Student: The target is the anaerobic benzoate catabolism transcriptional regulator from Phycisphaerae bacterium RAS1.
Target sequence, possibly one domain of the protein: MAKKLPELQRDFGRRIRELRLRAGLTQKQLGDRCGKRYSMQRIGQVERGLTNCTLETITSLARGLRCEPIELFLFETTRSIGGVSLSDARLSDLWRALSEEKKQKLLRVLGELM
Starting antibody Fv, VH (H:) and VL (L:), each numbered sequentially: VH: EVQLQESGAELMKPGASVKISCKATGYISLFAYLEWIKQRPGHSLEWIGEIELLFGETYYNEKVKGKVTFTADASSNTAYMQLSSLTSEDSAVYYCARLHGALDYWGQGTTLTVSS VL: DIELTQSPATLSVTPGDSVSLSCRASQSVLKFLHWYQQKSHESPRLLIKYATTLESGIPSRFSGSGSGTDFTLSINSVETEDFGVYFCQQDLSSPFTFGGGTKLDIK

Folding the sequences together gives this model.
């Protein structure tokens, strides 16, 4: 499957912004929680979809947001299953209840949708 | 069920160095962060710093700079904290704890006694 | 550094009483305030995260409220297993800091 990288970056950035705003954090506060390498300008670039994030950046963002790395990939397009939209709270509860086998299956399905 | 197993109690002399370990077992997210916390008798809890287990990134409380060094062995999911130039102020229980939302799993604590 | 001031320092109660423990931050920590219980000779245990969210496996008699600078841990109908020291902790910013603790004693 050929990936449209700019669309993926935009979806990821929108998700980061959504999670940050839900936490009540400014871009500066999130950047400070990700370590000193992430200025508010760097966070802004990520949120606008201008950055192709490394695994280290993804890990740092998950730390700053105090969530599992997988939650950063629950885009709007991946939250609709069978025509039903799920809230973040319901998705988090569902994820925590899943066995490791089911988590791996869900990740494979998400990869196919992206 | 994450479990954090710390190394055993230590009795040390002033000026020595000691290395405390924290082994994580059970499910750990791919990029786990472990926090180190100090508790002296009659005192509250004091955050020392953290280490990320896969990449070895460290963050230290400014107050312990030069006293403490963190390392990790990603293959064994074990973090280490080395304390140098020990004084009686270093006598405490030292905990490791996992950062996931909050500090949701704690080691059993390692008691360090520094006596002359 | 963000200071957390807990009050009272000690609270003596009879099992069945309801109690409230206070934690005040020197500046806003938003909702990034967590509560822990430490019984004698044990490690701390997470009770409440993000000011109000009950951790899985914690009895529903525990609850948290507040945001910003003023936070409360409430225990409805204290049980004998609840006696110990309660700490609040912030992780909005480094360094993470803890309150001085509130000791819950049997009367």
């Amino acid at each position: 499957m050929a990936k449209k990288l700019p669309e993926l970056q935009r979806d990821f950035g929108r998700r980061i912004r959504e999670l940050r705003l839900r936490a009540g954090l400014t871009q500066k506060q999130l950047g400070d929680r990700c370590g000193k390498r992430y200025s508010m300008q760097r966070i802004g670039q990520v949120e606008r979809g201008l950055t192709n994030c490394t695994l280290e950046t993804i890990t740092s963002l998950a730390r700053g947001l105090r969530c599992e790395p997988i939650e950063l990939f629950l885009f709007e397009t991946t939250r609709s299953i069978g025509g039903v939209s799920l809230s973040d709270a319901r998705l988090s509860d569902l994820w925590r209840a899943l066995s490791e086998e089911k988590k791996q299956k869900l990740l494979r399905v998400l990869g196919e949708l992206m | 069920e994450v479990q954090l197993q710390e190394s055993g109690a230590e009795l040390m002399k002033p000026g020595a160095s000691v290395k405390i370990s924290c082994k994580a077992t059970g499910y750990i997210s791919l990029f786990a962060y472990l926090e180190w916390i100090k508790q002296r008798p009659g005192h509250s809890l004091e955050w020392i710093g953290e280490i990320e287990l896969l990449f070895g990134e460290t963050y230290y409380n400014e107050k312990v700079k030069g006293k403490v060094t963190f390392t990790a062995d990603a293959s064994s999911n074990t973090a280490y904290m080395q304390l140098s130039s020990l004084t009686s102020e270093d006598s405490a229980v030292y905990y490791c704890a996992r950062l996931h939302g909050a500090l949701d799993y704690w080691g059993q604590g390692t008691t360090l006694t520094v006596s002359s | 550094d963000i200071e957390l001031t807990q009050s009272p320092a000690t609270l003596s109660v009879t099992p069945g009483d309801s109690v409230s423990l206070s934690c005040r931050a020197s500046q806003s920590v938003l909702k990034f305030l967590h509560w822990y219980q430490q019984k004698s000779h044990e490690s701390p245990r997470l009770l409440i995260k993000y000011a109000t969210t009950l951790e899985s496996g914690i009895p529903s008699r525990f609850s948290g409220s507040g945001s910003g600078t003023d936070f409360t841990l409430s225990i409805n109908s204290v049980e004998t297993e609840d006696f110990g020291v309660y700490f609040c902790q912030q992780d909005l910013s480094s360094p993470f800091t803890f309150g001085g603790g509130t000791k819950l004693d049997i009367k």

Tutor: Every structure and every binding effect discussed here is a computer prediction, not a laboratory measurement.

Student: The first variant has three mutations: H:phenylalanine 31 to asparagine, H:tyrosine 33 to methionine and L:leucine 92 to tryptophan. How does it fare?

Tutor: It is expected to reduce affinity greatly, so the parent sequence stays. In CDR-H1, H:Phe31 packs against target Thr59 and Pro69, and H:Tyr33 against target Thr59 and Arg63. In CDR-L3, the backbone of L:Leu92 hydrogen-bonds to target Arg33. The variant has no reliable predicted pose, so its new contacts are unknown. Asparagine is smaller and more polar than phenylalanine, which probably weakens packing at 31, but the three effects can't be separated.

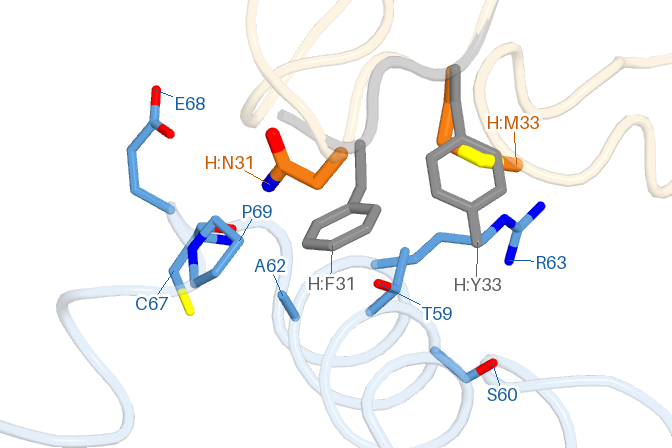
H:phenylalanine 31 to asparagine and H:tyrosine 33 to methionine, laid onto the earlier pose near target Thr59, Arg63 and Pro69; old side chains are gray, new ones orange and target residues blue. In every panel, a dashed line is a polar contact in that particular model; only those that persist from model to model count as bonds in the text.

Student: What about H:tyrosine 27 to lysine with L:leucine 30 to serine?

Tutor: This variant scores below the parent sequence, which is kept. H:Tyr27, in CDR-H1, packs on target Glu100. L:Leu30, in CDR-L1, only grazes target Ala23, Gly24, Leu25 and Gln29. No dependable pose is predicted for the replacements. Lysine's positive charge might have been expected to suit Glu100, so the contacts don't explain the drop.

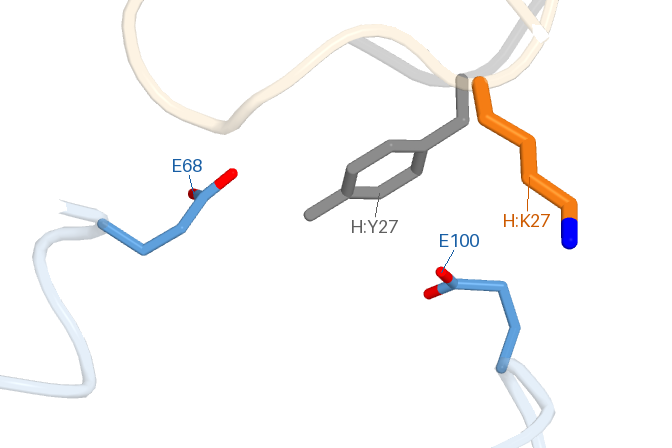
H:tyrosine 27 to lysine, laid onto the earlier pose beside target Glu100.

Student: Next, L:tyrosine 50 to aspartate and L:leucine 92 to serine.

Tutor: Predicted affinity is much lower, and the parent sequence is unchanged. L:Tyr50, in CDR-L2, makes slight contact with target Arg66, while L:Leu92 offers its backbone to target Arg33. The model doesn't settle on a pose for the variant. An acid near an arginine looks reasonable on charge alone, and serine also has a backbone to offer, so the cause remains open.

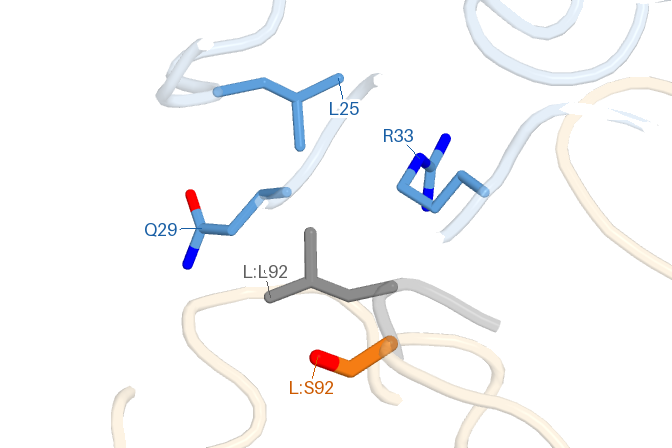
L:leucine 92 to serine, near target Leu25, Gln29 and Arg33.

Student: Another variant combines H:tyrosine 33 to lysine, L:tyrosine 50 to methionine and L:aspartate 91 to leucine.

Tutor: A large loss of affinity is predicted, so nothing carries forward. In the parent, H:Tyr33 packs on target Thr59 and Arg63. L:Asp91, in CDR-L3, forms a salt bridge with target Arg66 and backbone hydrogen bonds to Arg33 and Arg66. The variant's pose is too uncertain to read. Charge offers a likely reason: lysine brings a positive group towards Arg63, and leucine can't replace aspartate's negative one. Neither mutation, nor the one at L:Tyr50, is tested alone.

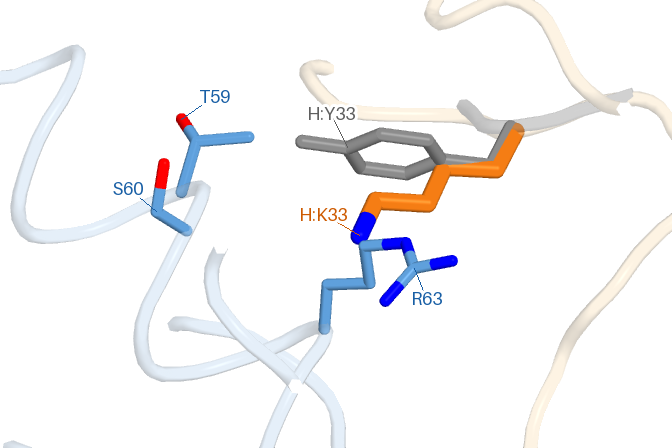
H:tyrosine 33 to lysine, laid onto the earlier pose near target Thr59, Ser60 and Arg63.

Student: How about two methionines, H:leucine 99 to methionine and L:phenylalanine 96 to methionine?

Tutor: The pair is expected to reduce affinity, and the parent sequence remains. H:Leu99, in CDR-H3, packs on target Arg66; L:Phe96, in CDR-L3, lightly touches target Arg63 and Arg66. Both replacements are still nonpolar, and without a trustworthy pose the contacts can't say which one hurts.

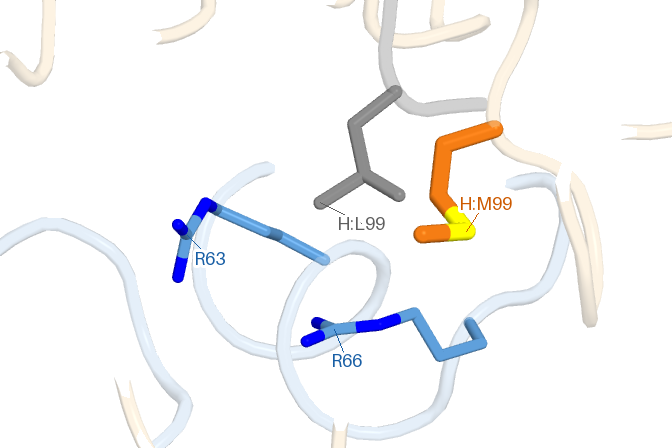
H:leucine 99 to methionine, with target Arg63 and Arg66.

Student: Then H:glutamate 52 to aspartate, alongside L:leucine 30 to methionine.

Tutor: It scores far below the parent sequence, which is retained. H:Glu52, in CDR-H2, has only marginal contact with target Thr59, and L:Leu30 has similarly light contact with target Ala23, Gly24, Leu25 and Gln29. Aspartate keeps the charge and methionine stays nonpolar. Such modest contacts don't account for so large a predicted loss, and the variant's own pose is unresolved.

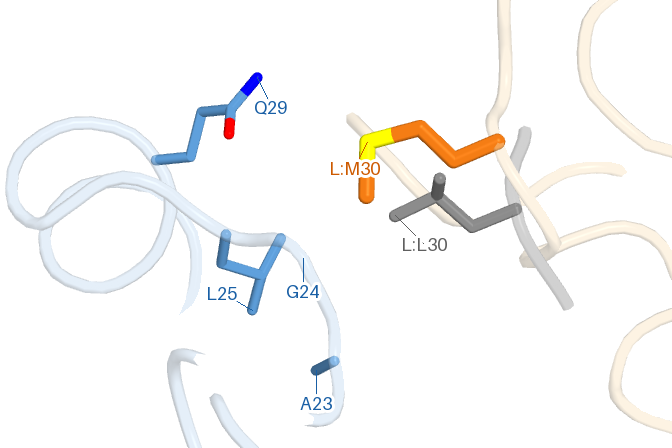
L:leucine 30 to methionine, near target Ala23, Gly24, Leu25 and Gln29.

Student: What do H:glutamate 57 to glutamine and L:phenylalanine 96 to tyrosine do?

Tutor: They are expected to enhance affinity, and this variant becomes the parent sequence. In CDR-H2, H:Glu57 merely brushes target Ser60; H:Gln57 hydrogen-bonds to target Glu56 and Ser60 and packs on Glu56. L:Tyr96 gains hydrogen bonds to target Arg63 and Arg66, where phenylalanine had only slight contact. A plausible reading is that neutral glutamine avoids repulsion from Glu56 while tyrosine adds a polar hydroxyl. The gain belongs to the pair.

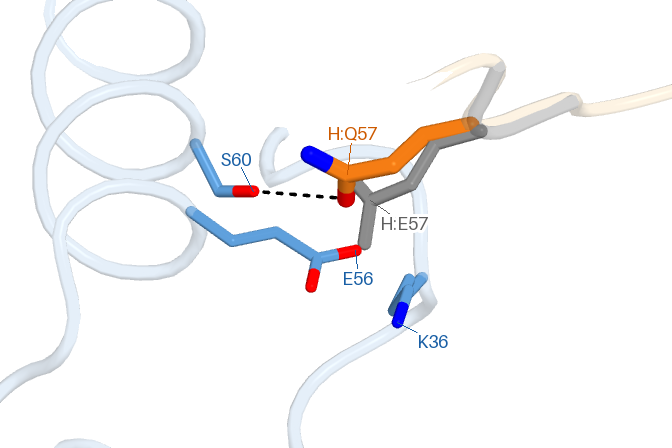
H:glutamate 57 to glutamine, with the old binder laid onto the new pose near target Glu56 and Ser60.

Student: From that parent, take H:glycine 101 to tyrosine, L:lysine 31 to arginine and L:serine 94 to glutamine.

Tutor: Predicted affinity is higher again, and all three mutations carry forward. In CDR-H3, H:Gly101 barely reaches target Arg66, whereas H:Tyr101 packs on it. In CDR-L3, L:Gln94 hydrogen-bonds to target Arg37, which L:Ser94 doesn't contact steadily. L:Arg31, in CDR-L1, has no steady contact, like the lysine before it. The binder also shifts: H:Tyr59 gains a hydrogen bond to the backbone of target Gly35 and L:Leu30 packs on Gly24, while H:Gln57 loses its contacts with Glu56 and Ser60. The added side-chain reach at 101 and 94 probably helps, though the shares are unknown.

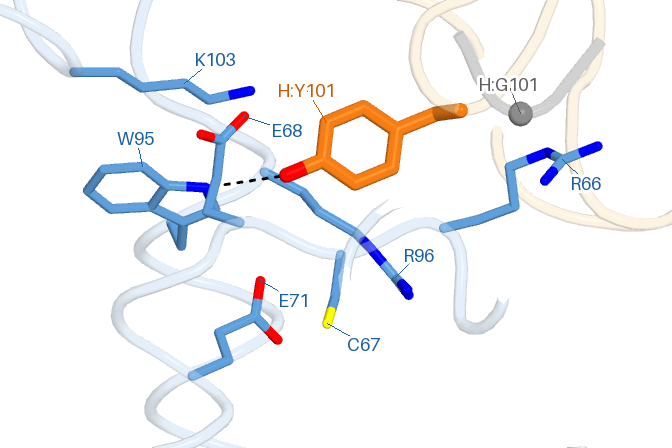
H:glycine 101 to tyrosine, near target Arg66, Cys67, Glu71 and Arg96.

Student: Now L:leucine 30 to arginine with L:leucine 92 to threonine.

Tutor: This one is predicted to bind far less well, and the parent sequence holds. L:Leu30 now packs on target Gly24, and the backbone of L:Leu92 still hydrogen-bonds to target Arg33. No pose for the variant can be trusted. Arginine's added positive charge may be unwelcome close to Arg33, but the threonine could equally be responsible.

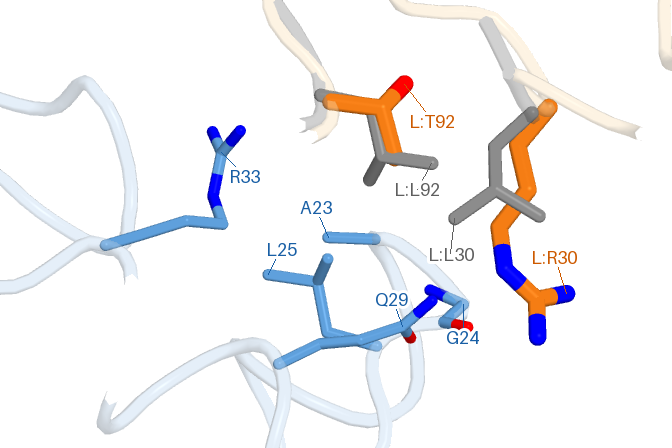
L:leucine 30 to arginine and L:leucine 92 to threonine, laid onto the earlier pose near target Gly24 and Arg33.

Student: And H:glutamate 50 to tryptophan together with L:leucine 30 to threonine?

Tutor: Predicted affinity is essentially unchanged, so the parent sequence stays. In CDR-H2, H:Glu50 has a salt bridge with target Arg63; H:Trp50 packs on that arginine instead. L:Thr30 loses leucine's packing on Gly24. In the shifted pose, H:Phe55 packs on target Leu55 and H:Gln57 recovers its contacts with Glu56 and Ser60, but H:Tyr59 loses its bond to Gly35. Tryptophan's broad aromatic surface may partly make up for the missing charge.

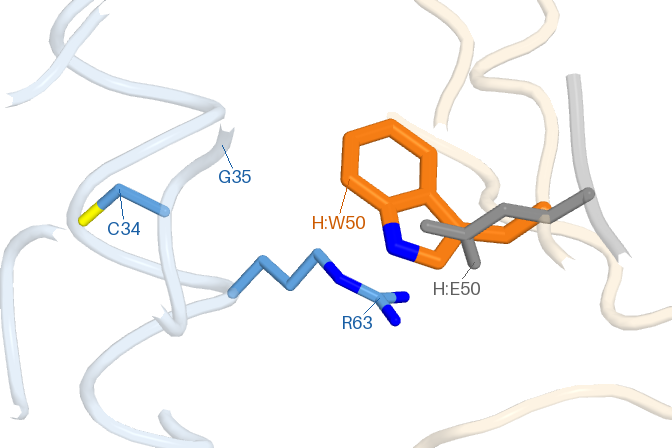
H:glutamate 50 to tryptophan, near target Cys34, Gly35 and Arg63.

Student: The next variant has H:tyrosine 27 to proline and L:aspartate 91 to tyrosine.

Tutor: Affinity is expected to fall sharply, and the variant is set aside. H:Tyr27 packs on target Glu100, and L:Asp91 joins a salt bridge with target Arg66 and a backbone hydrogen bond to Arg33. The replacements have no convincing pose. Tyrosine lacks aspartate's negative charge, a likely handicap beside Arg66, but proline's contribution is not isolated.

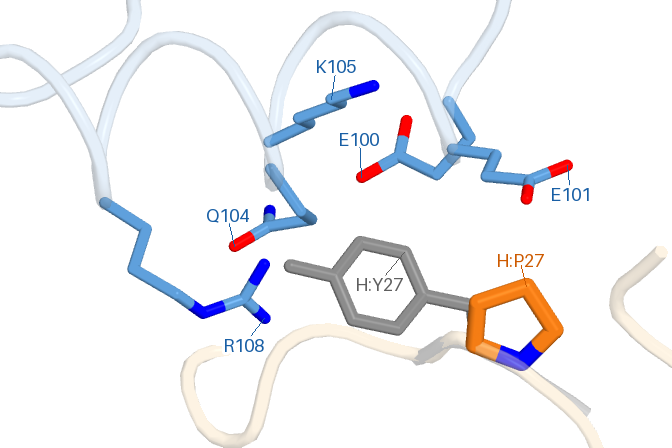
H:tyrosine 27 to proline, laid onto the earlier pose near target Glu100, Glu101 and Gln104.

Student: What follows from H:tyrosine 59 to glutamate and L:aspartate 91 to alanine?

Tutor: The variant scores far below the parent sequence, which doesn't change. H:Tyr59, in CDR-H2, hydrogen-bonds to the backbone of target Gly35 and packs on Arg37. L:Asp91 has the same contacts with Arg33 and Arg66 as before. Alanine can't form a salt bridge, which probably contributes, but the pose is unclear and the glutamate may matter too.

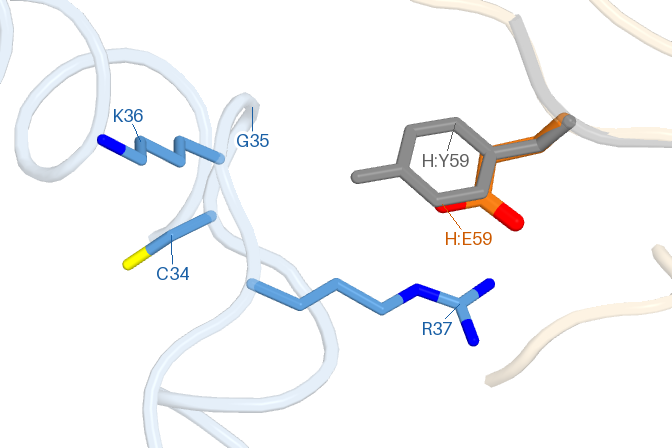
H:tyrosine 59 to glutamate, laid onto the earlier pose near target Gly35, Lys36 and Arg37.

Student: Consider H:tyrosine 33 to aspartate and H:phenylalanine 55 to asparagine.

Tutor: Predicted affinity is lower, and the parent sequence remains. H:Asp33 keeps the packing on target Arg63 and adds a salt bridge. H:Glu52 also gains a salt bridge with Arg63, while H:Glu50 loses its own. H:Asn55 gives up phenylalanine's faint touch on target Thr59, although H:Leu54 now packs there. These contacts don't explain the loss; extra charge pairing is evidently no guarantee of a better prediction.

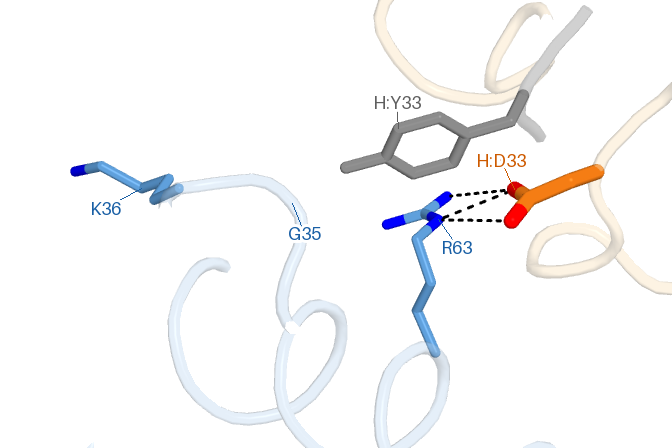
H:tyrosine 33 to aspartate, near target Gly35, Lys36 and Arg63.

Student: Here H:glutamate 50 to tryptophan appears with H:leucine 99 to glutamate.

Tutor: The prediction is about level with the parent sequence, so neither mutation is adopted. H:Trp50 again exchanges a salt bridge with target Arg63 for packing. H:Glu99 forms salt bridges with Arg63 and Arg66, where leucine had only light contact. H:Tyr59 loses its bond to Gly35, while H:Tyr33, H:Phe55 and H:Gln57 gain packing on target Thr59, Leu55 and Glu56. The new acid possibly offsets the one removed.

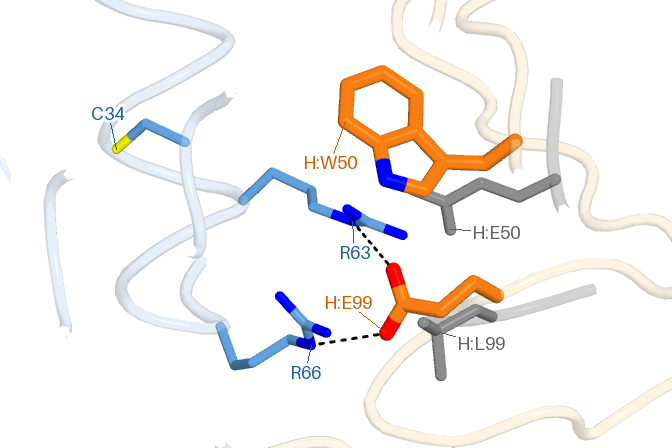
H:leucine 99 to glutamate and H:glutamate 50 to tryptophan, near target Arg63 and Arg66.

Student: What if H:tyrosine 101 becomes glycine and L:tyrosine 96 becomes methionine?

Tutor: That is expected to reduce affinity, leaving the parent sequence in place. H:Gly101 has little contact with target Arg66, where tyrosine packs. L:Met96 loses tyrosine's hydrogen bond to Arg66. The pose moves, and H:Tyr27 and L:Leu30 lose their packing on target Glu100 and Gly24. Loss of aromatic bulk at 101 and of a polar hydroxyl at 96 fits the drop, without separating the two.

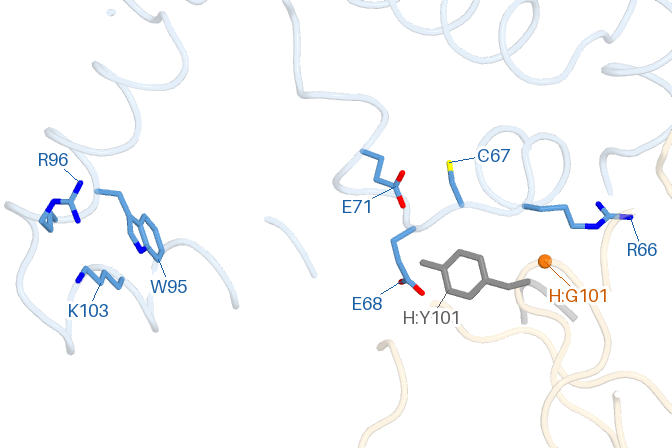
H:tyrosine 101 to glycine, near target Arg66, Cys67, Glu71 and Arg96.

Student: Next come H:leucine 103 to isoleucine and L:glutamine 94 to tyrosine.

Tutor: This variant scores above the parent sequence and replaces it. L:Gln94 hydrogen-bonds to target Arg37; L:Tyr94 instead packs on Arg33, Gly35 and Lys36 and hydrogen-bonds to the backbone of Gly35. H:Gln57 gains contacts with Arg37 and Glu56, while H:Tyr59 loses its bond to Gly35. H:103, in CDR-H3, has no steady target contact before or after. Tyrosine's larger aromatic surface is the likelier source of the gain, though isoleucine isn't ruled out.

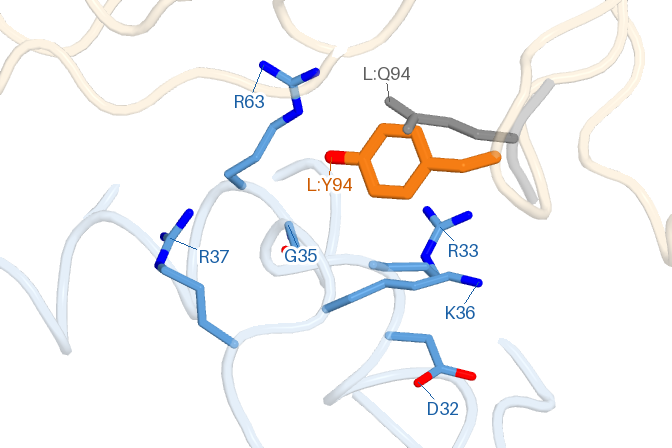
L:glutamine 94 to tyrosine, near target Arg33, Gly35, Lys36 and Arg37.

Student: From there, try H:leucine 30 to glycine, L:tyrosine 94 to glutamine and L:tyrosine 96 to phenylalanine.

Tutor: Predicted affinity is much lower, and the parent sequence is kept. L:Gln94 loses tyrosine's contacts with Arg33, Gly35 and Lys36, and L:Phe96 loses the hydrogen bonds to Arg63 and Arg66. H:Gly30, in CDR-H1, only skims target Glu100 and Gln104. In the shifted pose, H:Glu35 loses a salt bridge with Arg63 and H:Gln57 its contacts with Arg37. Losing two tyrosine hydroxyls probably matters, but three mutations share the result.

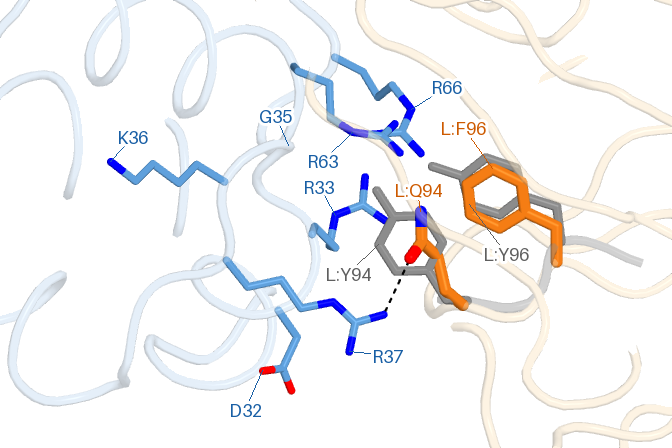
L:tyrosine 94 to glutamine and L:tyrosine 96 to phenylalanine, near target Arg33, Gly35, Lys36, Arg63 and Arg66.

Student: Which sequence is the overall best?

Tutor: It is the parent sequence that gained H:Ile103 and L:Tyr94. It is predicted to bind far better than the starting design, with moderate confidence in its interface.
Final antibody Fv, VH and VL: VH: EVQLQESGAELMKPGASVKISCKATGYISLFAYLEWIKQRPGHSLEWIGEIELLFGQTYYNEKVKGKVTFTADASSNTAYMQLSSLTSEDSAVYYCARLHYAIDYWGQGTTLTVSS VL: DIELTQSPATLSVTPGDSVSLSCRASQSVLRFLHWYQQKSHESPRLLIKYATTLESGIPSRFSGSGSGTDFTLSINSVETEDFGVYFCQQDLSYPYTFGGGTKLDIK

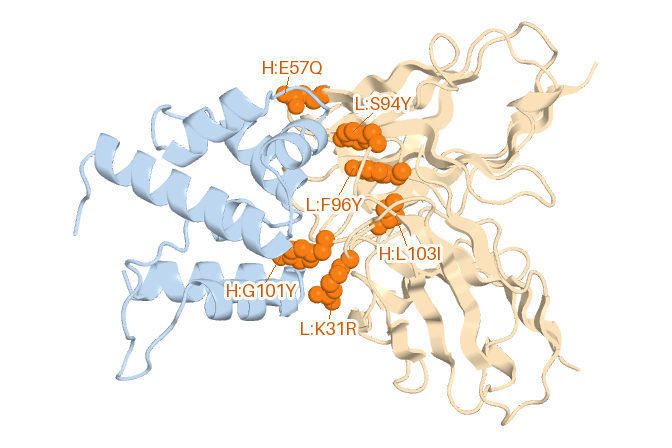
The whole final complex, with the target pale blue, the binder pale orange and the side chains changed from the start shown as orange spheres.

Student: So what does this target want from a binder?

Tutor: The predictions favor a binder that answers a surface rich in arginine with well-placed acids and tyrosines. L:Asp91 is the clearest acid to keep: leucine, tyrosine and alanine there all accompany large predicted losses, though always with other mutations. At H:50, glutamate pairs with Arg63, but tryptophan appears tolerable.

Tyrosine is favored at H:101, L:94 and L:96, where it combines aromatic surface with a polar hydroxyl. Glutamine suits H:57, beside target Glu56. H:Tyr33 is best left alone, since methionine, lysine and aspartate all appear in weaker variants, and H:Phe31 seems to suit the patch at Thr59 and Pro69. L:Leu92 also merits caution: its contact is through the backbone, yet every variant that changes it scores far lower.

Avoid adding positive charge near the arginines, removing L:Asp91, or trimming the tyrosines. Because mutations were combined throughout, these are preferences to test singly, not settled rules.